Scientist: The target is a DUF3168 domain-containing protein from Cryobacterium: MTAREQLVTALTAVIPRTWKLVPYQDNLDTLDRVTLVLKQSTISKAPAAPQGAHIVSYLLTLVTPETDAQKAELALDALVDELLFMLDGITWLTWDTATKVQFSDSNMAYDITVEALTRKAK

The starting nanobody, numbered sequentially along its chain, is: EVQLQASGGGFVQPGGSLRLSCAASGATSNVLLMGWFRQAPGKEREFVSAITGNRIPAHYYADSVKGRFTISRDNSKNTVYLQMNSLRAEDTATYYCAWYISSFSSGGKYYWGQGTQVTVSS

In silico complex, binder last:
């Protein structure tokens, strides 16, 4: 199981089924629900863990479909609080920062940097 | 800046026990991994044990220490412990603690403590 697959599996288990999970960076044509996009940044060797473990850096982008600026901001603050609580429950993951960003002309998002201790088969 | 202080080493008979401590100074909120390595003279440094920093921790052990060593943490004291039971001559080594701490500005970084000597001898 790849590091990305391990993280996607863990995220799928904790996020609401009403959210869309996009497991790689892609252009989104339609945004009709809360969407979580996963982008990989770096891979580093993790000498503190056995059996070929790696530390992998990801960017999670949490996007609201709401386009009204005030409604989007309020909804997004609640969504990110919920997401960060769920991330805190994943034993091999930590998050560093959550930063509000403009995802597109119409949609706001949070960018969340995470680091994962993942294992790969040799 | 984070500094690690390892302590608790000493001389012990085979079958005896020791408890190592690793205290961190400088507050940290993004610790992914806290662990122990050891190095005997003429050998490469090897992984011993690690515990993750998230709300619900995972515990990792080298095969050679499983069942004899227990890693734990006390977040209120920024301290990680290694309880070493049923010690054997081959456990003789300098034990180093290492913490992996995520950082937004520089990526994650390992911090290393000074070694503490463990000697198992009749």
């Amino acid at each position: 199981m790849t590091a990305r697959e391990q993280l996607v599996t863990a995220l799928t288990a904790v996020i609401p089924r009403t959210w869309k999970l996009v497991p790689y960076q892609d252009n989104l044509d339609t945004l009709d629900r809360v969407t979580l996009v996963l982008k990989q940044s770096t891979i580093s060797k993790a000498p503190a863990a056995p059996q070929g473990a790696h530390i992998v850096s990801y960017l999670l982008t949490l996007v609201t479909p709401e386009t009204d600026a005030q409604k989007a901001e309020l909804a997004l603050d609640a969504l990110v609080d919920e997401l960060l609580f769920m991330l805190d429950g994943i034993t091999w993951l930590t998050w560093d920062t959550a930063t509000k960003v403009q995802f597109s002309d119409s949609n706001m998002a949070y960018d969340i940097t995470v680091e994962a201790l993942t294992r790969k088969a040799k | 800046e984070v500094q690690l202080q390892a302590s608790g080493g000493g001389f012990v008979q085979p079958g005896g026990s020791l408890r190592l401590s690793c205290a961190a100074s400088g507050a940290t909120s993004n610790v992914l991994l806290m662990g122990w390595f050891r190095q005997a003279p003429g050998k490469e440094r090897e992984f011993v044990s690690a515990i993750t920093g998230n709300r619900i921790p995972a515990h990792y052990y080298a095969d050679s220490v499983k069942g004899r060593f227990t890693i734990s943490r006390d977040n209120s004291k920024n301290t990680v412990y290694l309880q070493m039971n049923s010690l054997r001559a081959e456990d003789t080594a300098t034990y180093y603690c290492a913490w992996y701490i995520s950082s937004f500005s520089s990526g994650g970084k390992y911090y290393w403590g000074q070694g503490t000597q463990v000697t198992v001898s009749s």

Colleague: Every structure and outcome here is a computed view of the interface, not a laboratory measurement.

Scientist: What does F104L do in the binder's CDR3?

Colleague: The starting design has no reliable placement on the target, so F104 has no assignable contacts. The mutation is predicted to destabilize the complex. Placement stays uncertain, leaving no structural explanation.

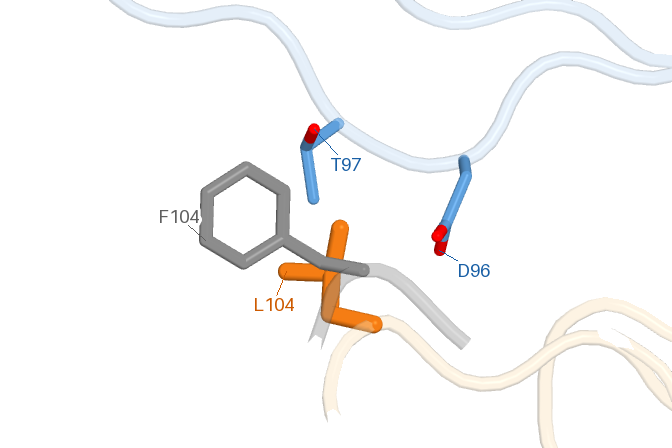
F104L near target D96 and T97, with the old side chain gray, the new one orange and target residues blue. Throughout, dashed lines are the polar contacts of just the one model drawn; the text counts only contacts that most of the models share.

Scientist: And S102H, in the same loop?

Colleague: The serine's partners are likewise unknown. Histidine is predicted to destabilize the complex, again without a dependable pose to interpret. The starting design remains the baseline.

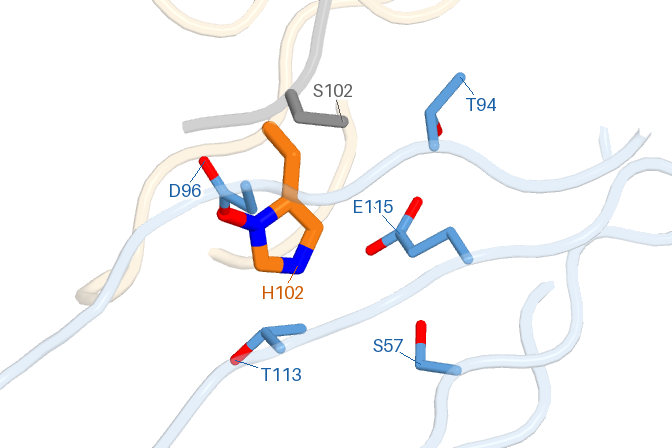
S102H with target D96, T113 and E115.

Scientist: What about L32F in CDR1, where the leucine's contacts are also undefined?

Colleague: This design is predicted to stabilize the complex and becomes the baseline. The binder now takes a definite position, with F32 against target W92, L93, T94, E115, A116 and L117. The broad ring probably covers this partly hydrophobic patch of strands and loop better than leucine can.

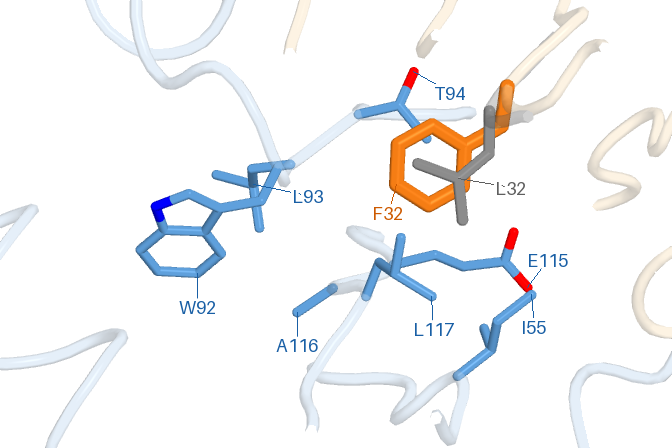
L32F beside target W92, L93, T94, E115, A116 and L117.

Scientist: How does F32H/N54Q fare?

Colleague: F32 covers that patch, while N54 in CDR2 hydrogen bonds to the backbone of target I90 and T91. The pair is predicted to destabilize the complex greatly, and the defined pose disappears. A polar ring may suit the patch poorly, and a longer amide may overshoot the backbone, but the effects can't be separated.

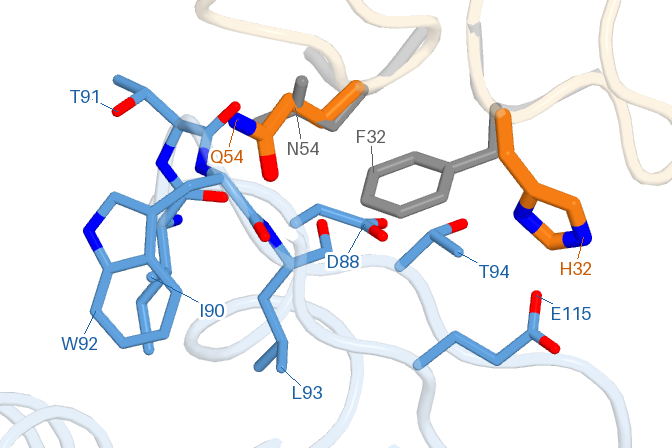
F32H/N54Q overlaid on the earlier pose, near target I90, T91, T94 and E115.

Scientist: In CDR3, what comes of Y100V/S102R?

Colleague: Both original residues hydrogen bond to target E115, and the tyrosine also lies against target I55. A large destabilization is predicted, with no trustworthy pose. Valine lacks tyrosine's reach and hydroxyl, and arginine may be too bulky for the serine's place despite its complementary charge.

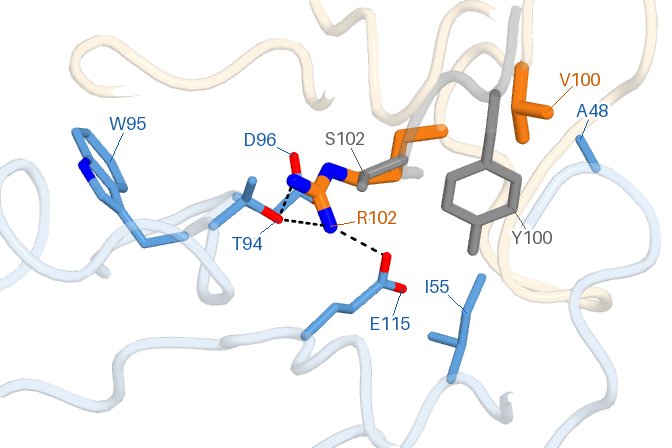
Y100V/S102R with target I55, D96 and E115.

Scientist: What about F32L/F104Y?

Colleague: Binder F32 occupies its patch, and F104 rests against target D96 and T113, bonding to D96 through its backbone. These mutations are predicted to destabilize the complex, and placement becomes uncertain again. That fits the earlier difference between leucine and phenylalanine, though the tyrosine's own effect is unknown.

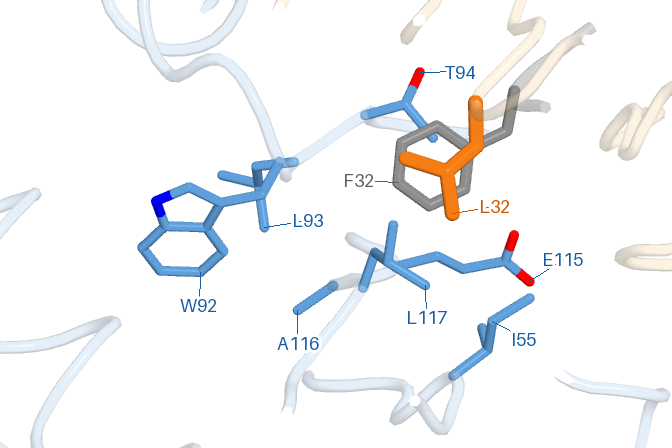
F32L near target W92, T94, E115 and L117.

Scientist: And I56Q/Y100A?

Colleague: I56 in CDR2 touches target G89 and T91, while binder Y100 meets target I55 and E115. The complex is predicted to be much less stable, and no clear pose survives. Alanine removes both ring and hydroxyl, a plausible cost, but glutamine may contribute too.

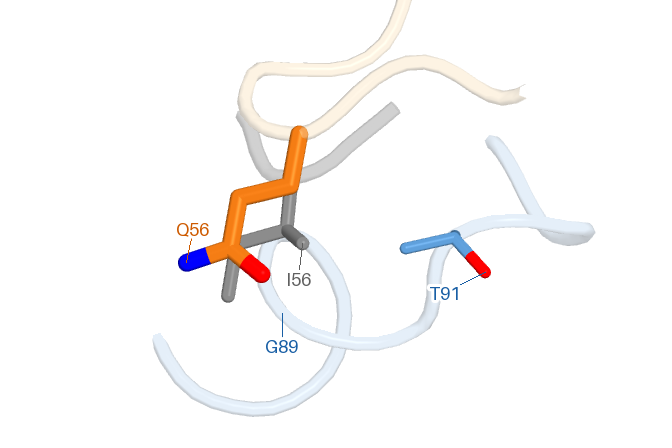
I56Q beside target G89 and T91.

Scientist: What if Y100R alone replaces that tyrosine next to target I55 and E115?

Colleague: Predicted stability is essentially unchanged, so the baseline keeps tyrosine. Arginine still lies against target I55 and forms a salt bridge with E115. Its long chain and charged tip seem a fair exchange for the ring and hydroxyl.

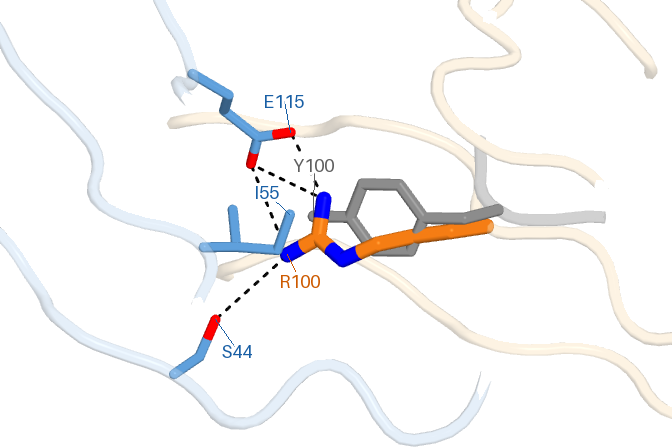
Y100R with target S44, I55 and E115.

Scientist: How about R55F/S102A?

Colleague: R55 in CDR2 contacts target F85 and D88, hydrogen bonding to both backbones, and binder S102 bonds to target E115. This design is predicted to destabilize the complex severely and can't be placed reliably. Neither new side chain can hydrogen bond, which may be the problem at either site.

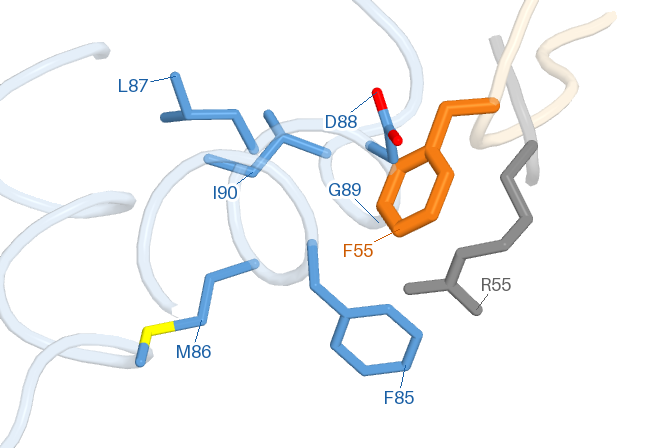
R55F overlaid on the earlier pose, near target F85 and D88.

Scientist: What happens with T52N/Y110D?

Colleague: T52 in CDR2 bonds to the backbone of target T91, and Y110 in CDR3 leans on target P47 and A48. Together the mutations are predicted to stabilize the complex, and both are carried forward. N52 keeps the backbone bond, and D110 retains the proline contact. Binder L33 gains target A49, and binder N54 gains a bond to the backbone of target D88. Meanwhile, binder F32 leaves target W92 and L93, and binder R55 loses its bond to target F85. The benefit may come from this resettling of the interface.

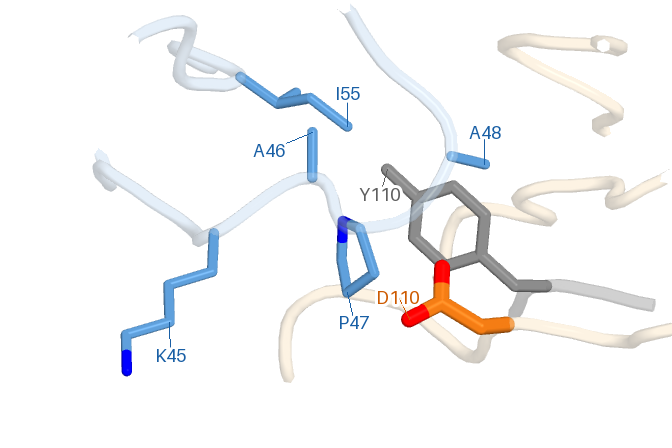
Y110D beside target K45, P47 and A48.

Scientist: On that baseline, what does I56N/Y100R do?

Colleague: Here I56 touches only target T91, and Y100 only target I55. The pair is predicted to stabilize the complex greatly, giving a new baseline. N56 bonds to the backbone of target D88. R100 keeps the I55 contact and bonds to target S44 and the K45 backbone. Nearby, binder S102 gains contact with target D96, and binder S103 gains bonds to target E115. Added hydrogen bonds plausibly secure both loops. Y100R alone is neutral on the earlier baseline, but the surroundings differ, so N56 can't take sole credit.

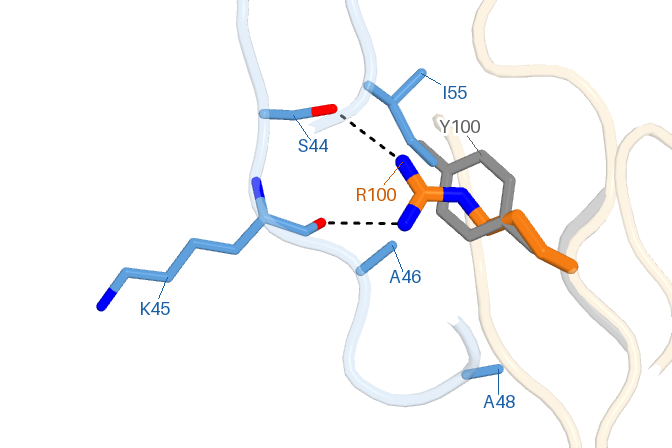
Y100R with target S44, K45 and I55.

Scientist: What about F32P/S103A?

Colleague: F32 now covers target I55, T94, E115, A116 and L117, and S103 bonds to E115 through both backbone and side chain. The prediction is a large destabilization. Proline reaches only target T94 and E115, and alanine keeps only the backbone bond. Contacts shift elsewhere too, apparently without making up for the missing ring and hydroxyl.

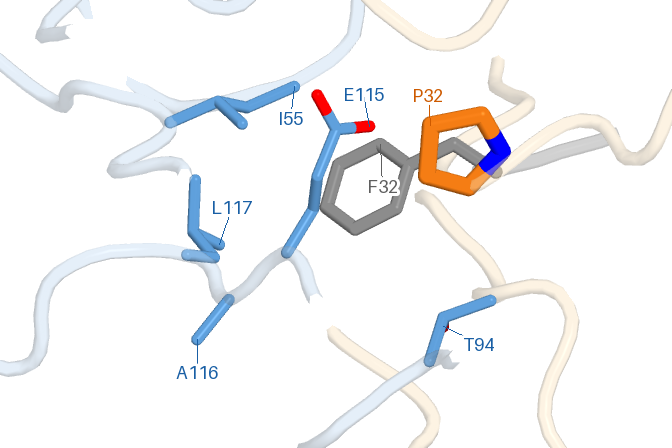
F32P near target I55, T94, E115 and L117.

Scientist: Binder N52 bonds to the backbone of target T91. What does the reversion N52T do?

Colleague: It is predicted to destabilize the complex strongly. Threonine makes the same bond, so local contacts don't explain the difference. Farther away, binder S102 loses its hold on target D96, and binder S103 loses its backbone bond to target E115. This single mutation shows that asparagine matters in this baseline, perhaps by supporting an orientation that lets CDR3 engage.

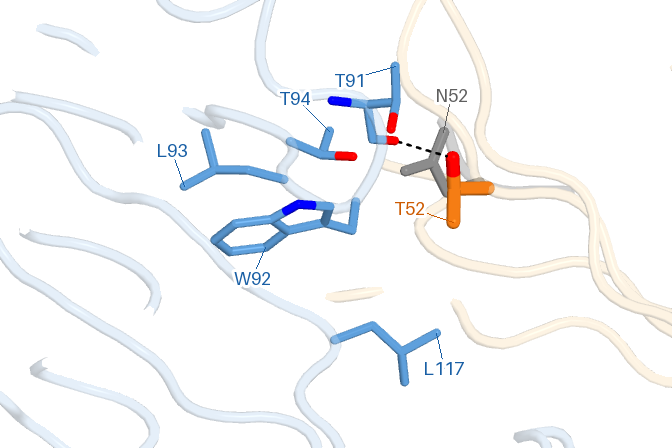
N52T beside target T91, W92 and L93.

Scientist: And N52W/S105I?

Colleague: N52 has that same backbone bond, and S105 in CDR3 bonds to target D96. Predicted stability falls sharply. Tryptophan bonds to the backbone of target W92 and spreads over the patch used by binder F32, which loses target A116 and L117. Isoleucine only grazes D96. The two rings may compete for one surface, with the lost serine bond adding to the cost.

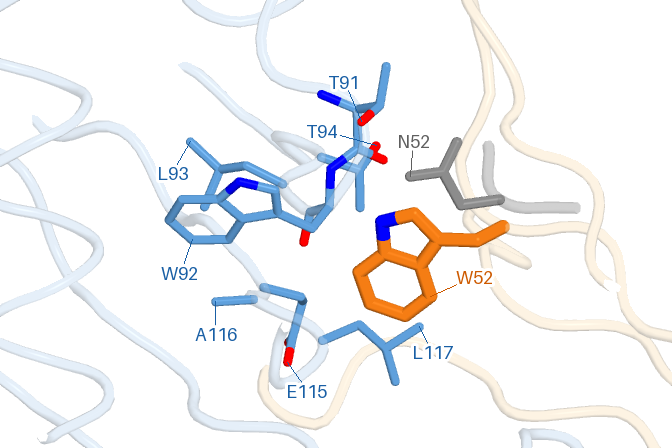
N52W with target W92, T94, E115, A116 and L117.

Scientist: How does F32S/A98V turn out?

Colleague: F32 spans the patch around target I55 and L117, whereas A98, at the base of CDR3, hardly reaches target A48. The design is predicted to destabilize the complex. Serine bonds to target E115 and valine sits against A48, but binder S102 loses its bonds to target D96 and E115. The new contacts probably can't replace a broad aromatic surface.

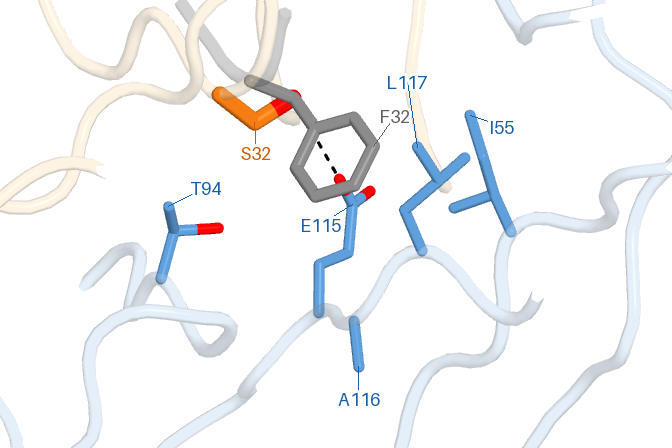
F32S near target I55, E115 and L117.

Scientist: What about N56Q/S103K?

Colleague: N56 bonds to the backbone of target D88, and S103 to target E115. Lengthening both is predicted to destabilize the complex. Those bonds vanish: glutamine merely brushes target D88, G89 and T91, and lysine scarcely meets E115. Fit seems to matter more here than keeping an amide or adding an opposite charge.

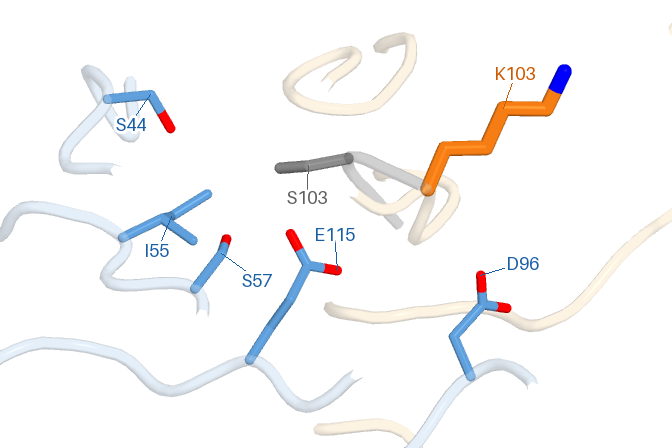
S103K with target S57, D96 and E115.

Scientist: And L33F/S105R?

Colleague: L33 in CDR1 contacts target A49 and L117, and S105 bonds to target D96. A much less stable complex is predicted. Phenylalanine meets target A48, I55 and L117, but arginine finds no lasting partner. Binder R100 trades its bond to the target K45 backbone for a salt bridge with target E115, while binder S103 loses its bonds to that glutamate. Extra bulk at either position may upset the CDR3 network.

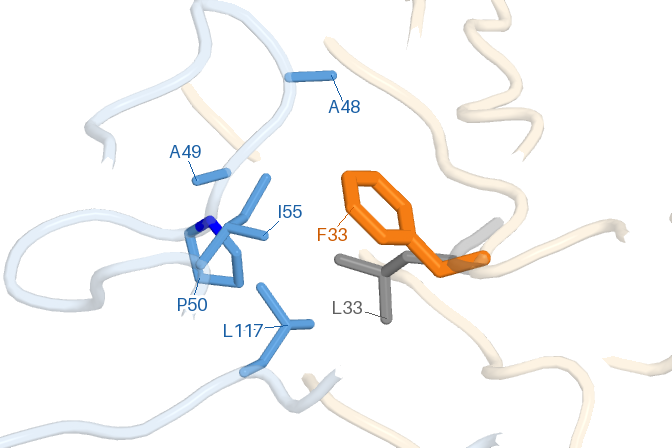
L33F beside target A48, A49, I55 and L117.

Scientist: Which design is best overall?

Colleague: The one carrying L32F/T52N/I56N/Y100R/Y110D, which is predicted to stabilize the complex greatly relative to the start and has a confidently modelled interface: EVQLQASGGGFVQPGGSLRLSCAASGATSNVFLMGWFRQAPGKEREFVSAINGNRNPAHYYADSVKGRFTISRDNSKNTVYLQMNSLRAEDTATYYCAWRISSFSSGGKDYWGQGTQVTVSS

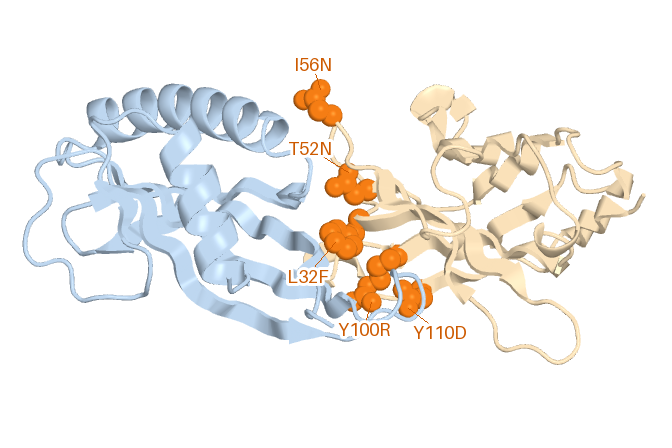
The whole final complex, with the target pale blue, the binder pale orange and side chains that differ from the start as orange spheres.

Scientist: So what does this target want from a binder?

Colleague: The predictions favor a hydrophobic center flanked by hydrogen bonds. Phenylalanine at binder position 32 covers the strand surface around target I55, T94 and L117. Binder L33 and framework F37, F47 and Y60 meet the target's A48 to P50 loop, with binder D110 against target P47.

In CDR2, they favor asparagines at 52, 54 and 56, bonding to the target backbone between D88 and L93. In CDR3, they favor small hydroxyl side chains at 102, 103 and 105 for target D96 and E115, alongside an arginine at 100 that reaches target S44, K45 and I55. Binder F104 adds packing against target S57, T113 and E115.

They disfavor replacing the phenylalanine at 32, crowding it with another large ring, shortening position 100, or swapping the short polar residues for bulky or nonpolar ones, even when a positive charge looks well matched to the target's acids. Single mutations support F32, N52, S102 and F104, the latter two only in the poorly placed starting design. The other preferences rest on paired mutations or modelled contacts and are less certain.